User: The target is the putative septation protein SpoVG from Borrelia hermsii, and my starting binder is an antibody Fv.

Target: MNITDVRIRRVDNKNPGSKLLAYVTVTFDDCLVLHNIRVIRGQKGVFIVMPNRRTKVGEYKDIVHPINQSFREILQSAIFKEYVKENPSSLELEIG

Starting design: VH: QVQLVQSGAEVKKPGSSVKVSCKASGGSSSKPIDSWVRQAPGQGLEYLGEVRSFIDYENYNKKFKGRVTITADKSTSTAYMELSSLRSEDTAVYYCARTVFSSTRPGKLSEYWGQGTMVTVSS VL: DVVMTQSPLSLPVTLGQPASISCRSSQSLLNSDGDTALNWFQQRPGQSPRRLIYKASNRDSGVPDRFSGSGSGTDFTLKISRVEAEDVGVYYCMQLVQSPSTFGQGTKLEIK

Predicted starting complex, target first:
Amino acid sequence: MNITDVRIRRVDNKNPGSKLLAYVTVTFDDCLVLHNIRVIRGQKGVFIVMPNRRTKVGEYKDIVHPINQSFREILQSAIFKEYVKENPSSLELEIG
Amino acid sequence: QVQLVQSGAEVKKPGSSVKVSCKASGGSSSKPIDSWVRQAPGQGLEYLGEVRSFIDYENYNKKFKGRVTITADKSTSTAYMELSSLRSEDTAVYYCARTVFSSTRPGKLSEYWGQGTMVTVSS
Amino acid sequence: DVVMTQSPLSLPVTLGQPASISCRSSQSLLNSDGDTALNWFQQRPGQSPRRLIYKASNRDSGVPDRFSGSGSGTDFTLKISRVEAEDVGVYYCMQLVQSPSTFGQGTKLEIK
């Protein structure tokens, strides 16, 4: 499974409480698009969150996620490669 | 702590190439940012570019477009800077720098510098 | 390219007295992560540069607390509260908001 396109849509965030930096769209093998991946500012750096939904009991469950660490790192690295092109000062990238 | 040791001084003719190495020892990181800066005699600092090998990212100062190549070899913890088509104005001290997450300050970055490599370009 | 302008370019200081170095950028250094992408470096005579401050105000590991950075937008200041003999050297600001990263001209700090 190959990543064939990555698009970053930055959030113009005027709310100082928001940690959301960008939305990400990833295309696999030129045939499957995954929407609503998010780039989030955490205390220890910037990290990737998979699309999720809130359950009735208040938990967040991923709709789609990598099932092994090797592919998780491939996906995160592809997203961060695209992210830093227009934000070269983003240094604290969490992978893993 | 991380130590960066660069290769020795070089004297080169115009039109040739130079490749400077920068070996890191001490400390371990899977996410280094390797950058290169130069300083002509008596002058200020000038940024050449960087590589973030863990995300396959590279970025070069467009002033040097096509002449500068920065690479990193993860297995030897060594970064390289190659400058081609050398001119006399490329005479400078070349520095490597490595930025990594601090081992003692969570979420903070530490930056380490090599000792510098003098490259002299003369006819 | 983002132009970084330092002042003064030469700064003679008496031991034990404060020092202040100004840096101005040609555009805002606020990045899309919400950080101010401005670093300060010290280069002692005959030595490699050393990062003192990152993100405008954060001291790097092992940097004495007499060094402080401040500022936002386009105007930044490096302060040394009490200058010591070991502080002699050239100080550079550098922006990281836009490629290529660019340095100020440098400020040479000397003990008079």

How does it sit on the target?

Advisor: Every structure and outcome here is a computed prediction, with no binding measurements behind it. Numbering is sequential along each chain. Binder residues carry VH or VL, and unprefixed residues are the target's.

CDR-H2 lies along a target helix: VH I55 and VH Y57 flank V84, VH D56 forms a salt bridge with K81, and VH R52 hydrogen-bonds to the backbone just beyond. The following loop, S89 to E92, meets CDR-H3 and the light chain, while VL S32 and VL D33 make hydrogen bonds around R10, Y83 and N87.

User: Does VH F101I with VL S32N do anything to binding?

Advisor: Yes, it strengthens predicted binding, and this variant becomes the incumbent. VL S32 hydrogen-bonds to R10 and N87; asparagine rests against both while bonding to Y83 and the L21 backbone. VH 101 touches E92 either way. The amide's longer reach may help, but the two mutations are not separated.

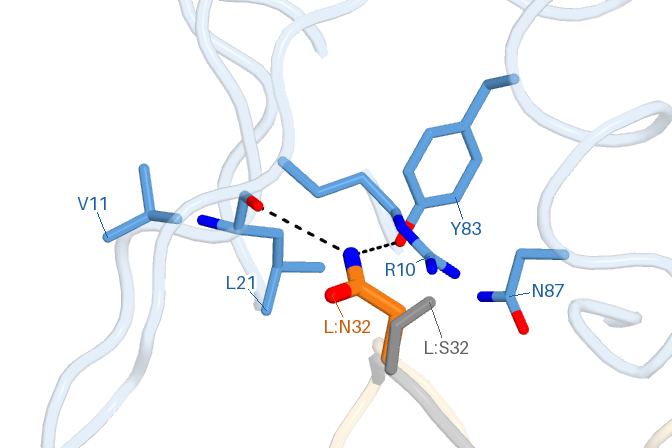
VL S32N with target R10, L21, Y83 and N87, the old side chain in gray, the new in orange and the target in blue. These views use one predicted model apiece and draw its polar contacts as dashes; a bond that most other predictions lack is treated as absent in the text.

User: Do VL N32D and VL A37L make a better or a worse binder?

Advisor: A far worse one, as modelled. Aspartate pairs with R10 and bonds to N13, but gives up L21 and Y83, plausibly because it cannot donate hydrogen bonds as the amide does. Leucine presses on S89, which alanine only grazes, so it may share the blame.

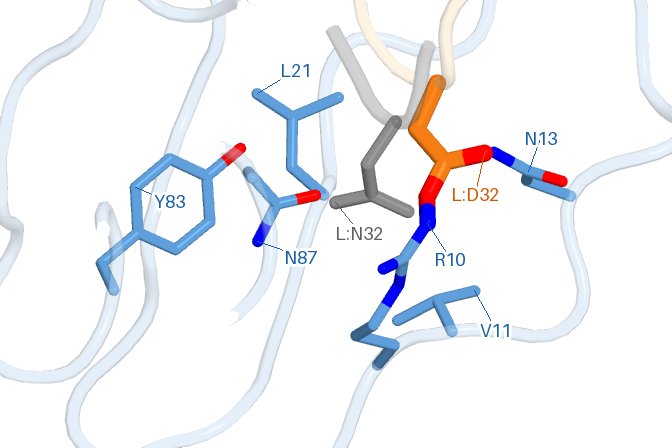
VL N32D with target R10, N13, L21 and Y83.

User: Might VH I101R with VL N31Q and VL D33L bind more poorly?

Advisor: Yes, much poorer binding is expected. Leucine cannot reproduce VL D33's hydrogen bonds to Y83 and S90, and lies against S18, K19 and L21. Arginine leaves E92 for a salt bridge with E94, and glutamine keeps a bond to S89. The lost polar contacts are one possible cause.

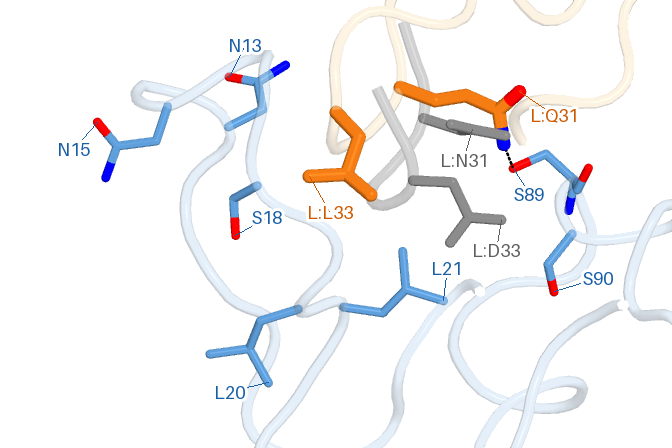
VL D33L and VL N31Q near target S18, L21, S89 and S90, with the old binder overlaid on the new pose.

User: I need a binder at least as good as the incumbent. Does VH S28T with VH P32Y and VL D33E clear that bar?

Advisor: Yes, it is predicted to surpass it slightly, and all three carry forward. Glutamate keeps aspartate's bonds to Y83 and S90, and its longer chain also lies against R41, though VL N32 loses its Y83 bond. Neither VH position steadily touches the target before or after, and the gain cannot be assigned to one mutation.

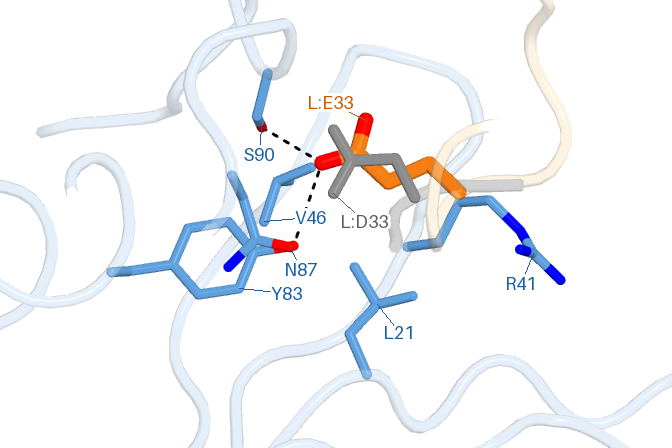
VL D33E with target L21, R41, Y83 and S90.

User: Do VH S103K and VL V97I affect binding at all?

Advisor: Not really; the prediction is neutral, so the incumbent stays. VH 103 has no lasting contact as either residue, and isoleucine, like valine, only brushes P88 and S89.

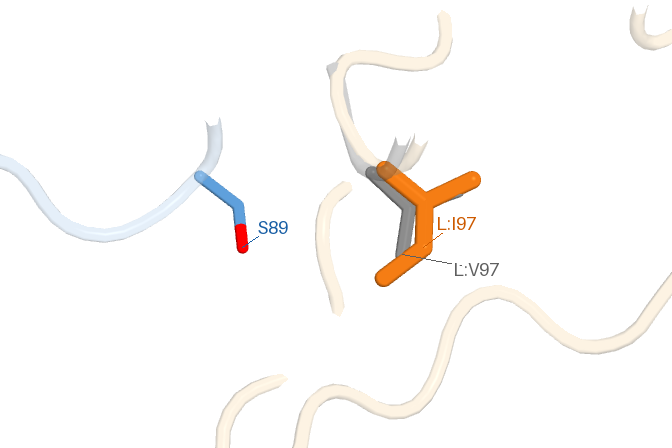
VL V97I with target S89.

User: Is the binder better or worse with VH G107H and VH L109M?

Advisor: Neither; it should stay comparable. Histidine trades glycine's backbone bond to E92 for contact with K44. Methionine keeps leucine's hydrophobic contact with L91 but lets go of E92.

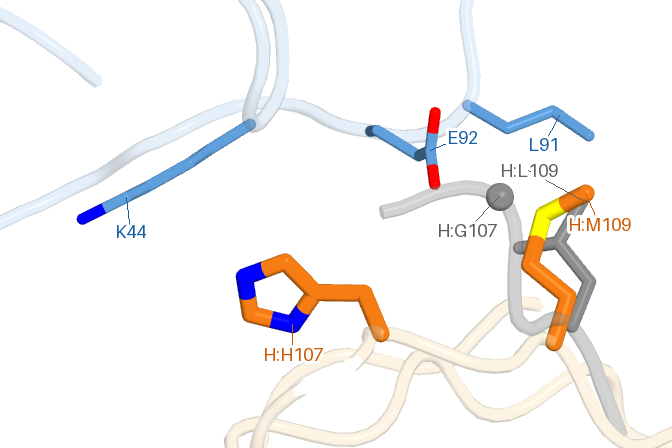
VH L109M and VH G107H with target K44, L91 and E92.

User: Would you expect weaker binding from VH S53T with VL L96G?

Advisor: No, predicted binding is similar. Glycine loses leucine's packing against S89 and L91 but retains the backbone bond to S89. VH I101 now reaches L91, perhaps compensating. VH 53 makes no steady contact either way.

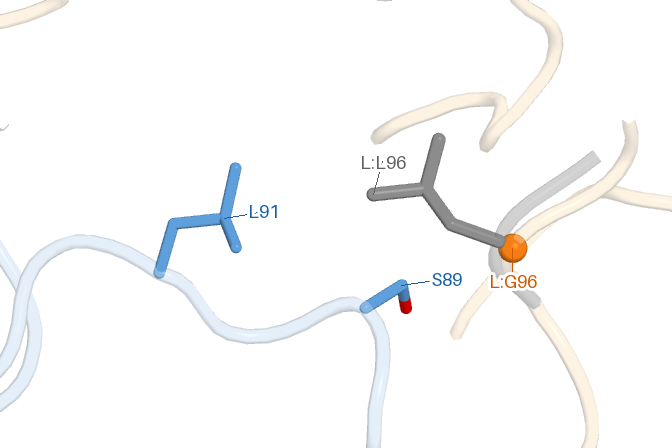
VL L96G with target S89 and L91.

User: Does VH T99I with VL V97I at least equal the incumbent?

Advisor: Yes, it is computed to match it, without replacing it. VH 99 remains without a steady partner and VL 97 still skims P88 and S89, so the added hydrophobic surface has little target to cover.

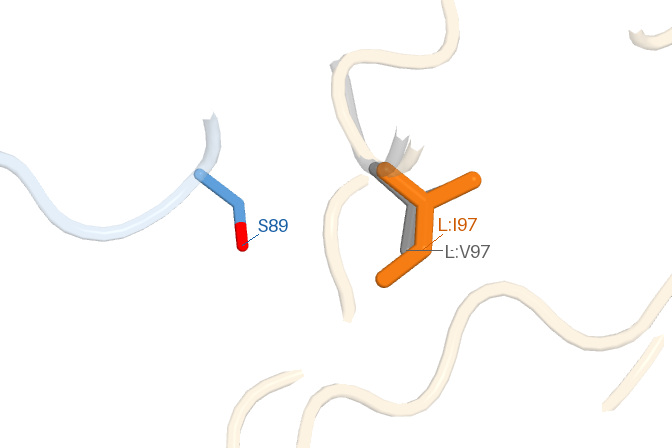
VL V97I beside target S89.

User: Does restoring two starting residues, through VH I101F and VL E33D, change binding?

Advisor: Not appreciably, in the prediction. Phenylalanine touches L91 as well as E92. Aspartate loses packing against L21 and R41 but holds Y83 and S90, suggesting that either acid serves.

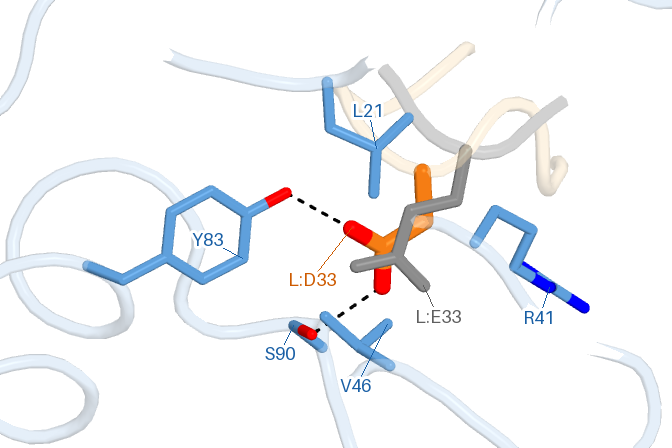
VL E33D with target L21, R41, Y83 and S90.

User: Do VH D56L and VL N32Y improve or worsen the binder?

Advisor: They are predicted to worsen it. Leucine forfeits aspartate's salt bridge and backbone bond with K81. Tyrosine spreads over R10, Y83, E86 and N87 but drops asparagine's bond to the L21 backbone. Either loss could outweigh the added contact.

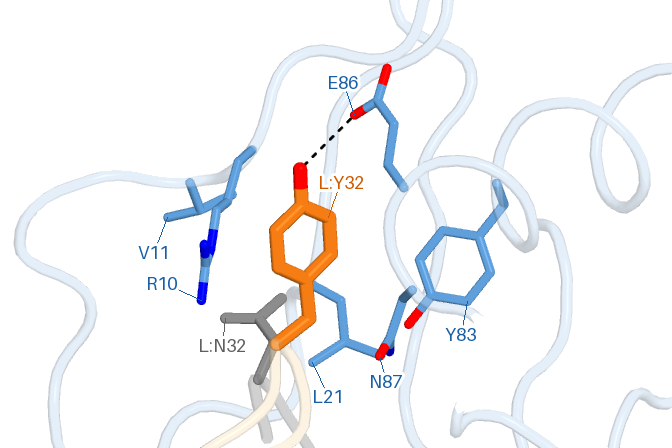
VL N32Y with target R10, L21, Y83, E86 and N87.

User: Might VL N31H with VL Q98F bind less well?

Advisor: Yes, poorer binding is expected. Histidine bonds to S89 as asparagine does, and VL 98 hardly reaches P88 either way, so the local contacts do not explain it. Farther off, VH R52 loses V84, and VH F54 loses S77 and L93.

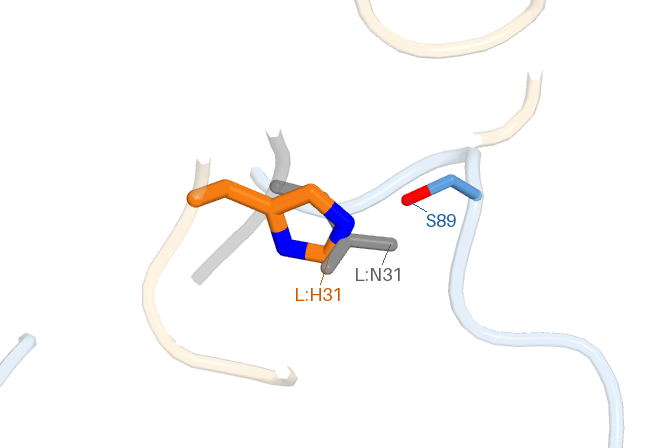
VL N31H with target S89.

User: Does VH I55M with VH I101A measure up to the incumbent?

Advisor: No, it is predicted to fall short. VH I55 sits against S77 and F80, whereas methionine stretches across F80, V84 and I95. Alanine loses isoleucine's contact with E92, and the binder shifts on the target. Either change in shape could disturb the fit.

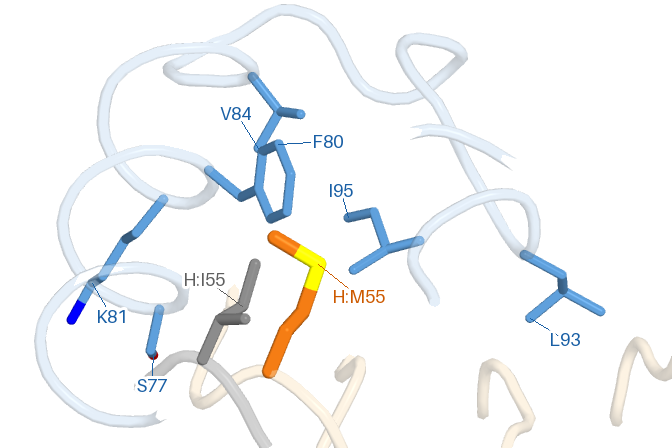
VH I55M with target S77, F80, V84 and I95.

User: Do VH R52W and VH P106T have any effect on binding?

Advisor: Yes, they greatly weaken modelled binding. Arginine donates hydrogen bonds to the backbone of P88 and S90; tryptophan covers V84, L91 and L93 but makes neither bond. Threonine also loosens proline's contact with K44. The target backbone may need a polar partner, though neither mutation is tested alone.

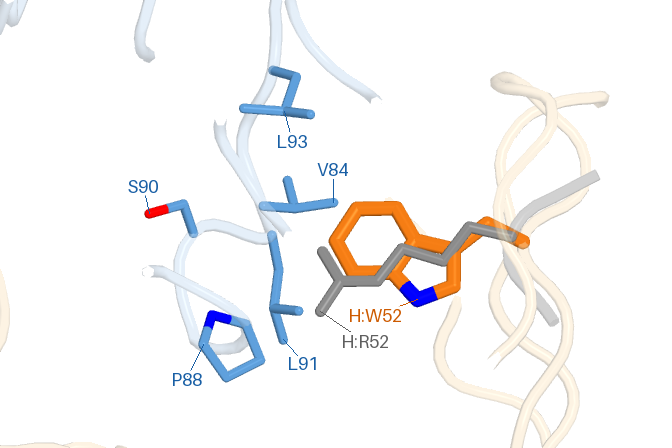
VH R52W with target V84, P88, S90, L91 and L93.

User: Is a variant with VH R105E, VL E33D and VL L96M better or worse?

Advisor: Neither; it is predicted to be comparable. The charge reversal removes only a glancing contact with E92. Aspartate preserves the bonds to Y83 and S90, and methionine keeps S89 while losing L91.

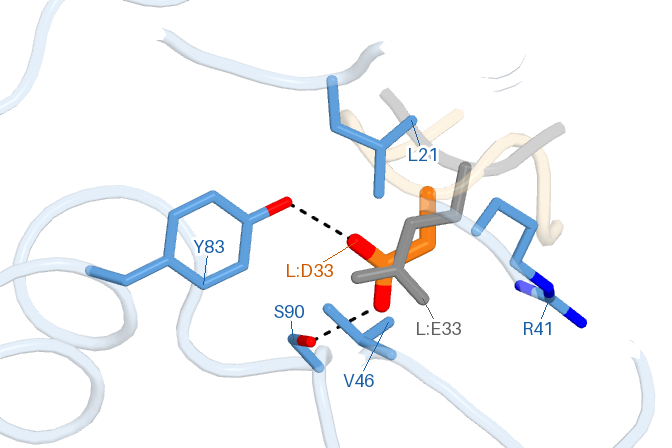
VL E33D among target L21, R41, Y83 and S90.

User: Might VL E33D and VL L96M on their own bind more poorly?

Advisor: No, similar binding is expected. The shorter acid again holds Y83 and S90, here adding N87. Methionine touches S89 without leucine's backbone bond or L91 contact. Set beside the previous variant, this suggests that the charge at VH 105 matters little.

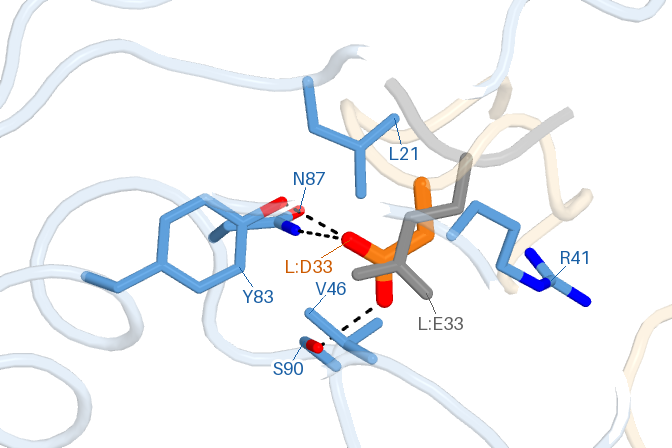
VL E33D with target L21, Y83, N87 and S90.

User: Does VH Y57F with VL V97Y hold the incumbent's level?

Advisor: Yes, it should match it. Phenylalanine keeps tyrosine's contacts with V84 and K85 and adds K81, so the hydroxyl looks dispensable. VL 97 stays peripheral even with a ring.

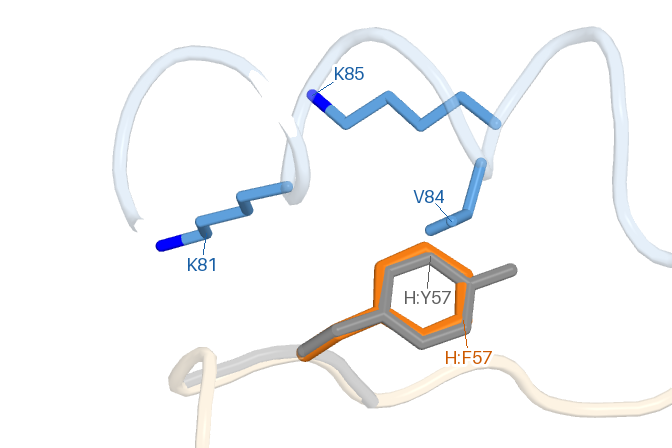
VH Y57F with target K81, V84 and K85.

User: Do VL L96Y and VL V97I alter binding?

Advisor: Yes, predicted binding is slightly stronger, and this becomes the incumbent. Tyrosine lies against S89 and L91 as leucine does, without the backbone bond to S89, and VL 97 remains marginal. The ring may cover the loop better, but no variant isolates it.

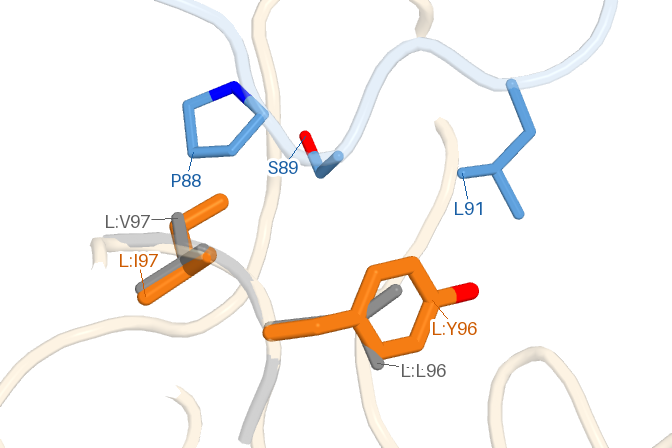
VL L96Y and VL V97I with target P88, S89 and L91.

User: Do VH Y57L and VH G107K give a better or a worse binder?

Advisor: A worse one, by prediction. Leucine still touches V84 and K85, and lysine exchanges glycine's backbone bond to E92 for a salt bridge with E94. Meanwhile VH D56 loses its K81 salt bridge and VH I101 loses E92, so the new pairing may come at the expense of existing contacts.

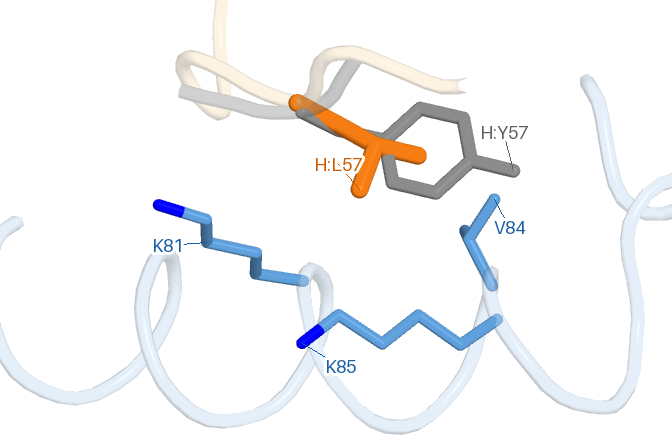
VH Y57L with target K81, V84 and K85.

User: Should I expect poorer binding from VH S53T with VH S103K?

Advisor: No, it should be similar, and the incumbent stays. Neither the serines nor their replacements steadily engage the target.

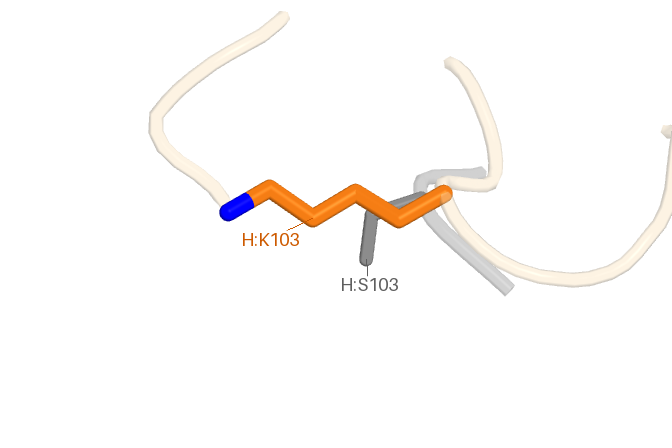
VH S103K, with no target residue near enough to draw.

User: Which design is best overall?

Advisor: The one carrying VH S28T, VH P32Y, VH F101I, VL S32N, VL D33E, VL L96Y and VL V97I. It is predicted to be far better than the start, with a confidently modelled interface.

Final design: VH: QVQLVQSGAEVKKPGSSVKVSCKASGGTSSKYIDSWVRQAPGQGLEYLGEVRSFIDYENYNKKFKGRVTITADKSTSTAYMELSSLRSEDTAVYYCARTVISSTRPGKLSEYWGQGTMVTVSS VL: DVVMTQSPLSLPVTLGQPASISCRSSQSLLNNEGDTALNWFQQRPGQSPRRLIYKASNRDSGVPDRFSGSGSGTDFTLKISRVEAEDVGVYYCMQYIQSPSTFGQGTKLEIK

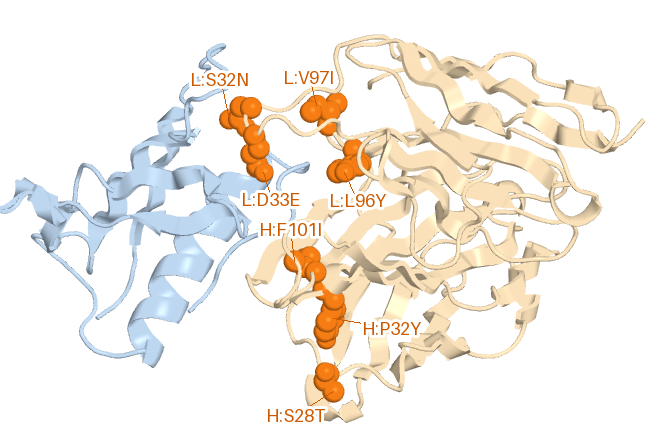
The final complex, with the target pale blue, the binder pale orange and side chains that differ from the start as orange spheres.

User: What does this target want from a binder?

Advisor: The mutations come in groups, so the preferences at single positions are inferences. Along the helix, the predictions favor a branched hydrophobic residue at VH 55 against F80, an acid at VH 56 for K81, and an aromatic ring at VH 57 over V84 and K85. On the following loop they favor arginine at VH 52 for the P88 and S90 backbone, and bulky side chains at VH 101 and VH 109 near L91 and E92, perhaps with tyrosine at VL 96. VH F54 against I95 and VL K55 paired with E92 also carry the interface, but are never varied.

In CDR-L1 they favor a small neutral amide at VL 32 and either acid at VL 33, facing Y83 and S90. VH 53, VH 103, VH 105 and VL 97 appear tolerant. The predictions argue against an acid or a large ring at VL 32, and against trading the polar contacts of VH 52, VH 56 or VL 33 for hydrophobic bulk.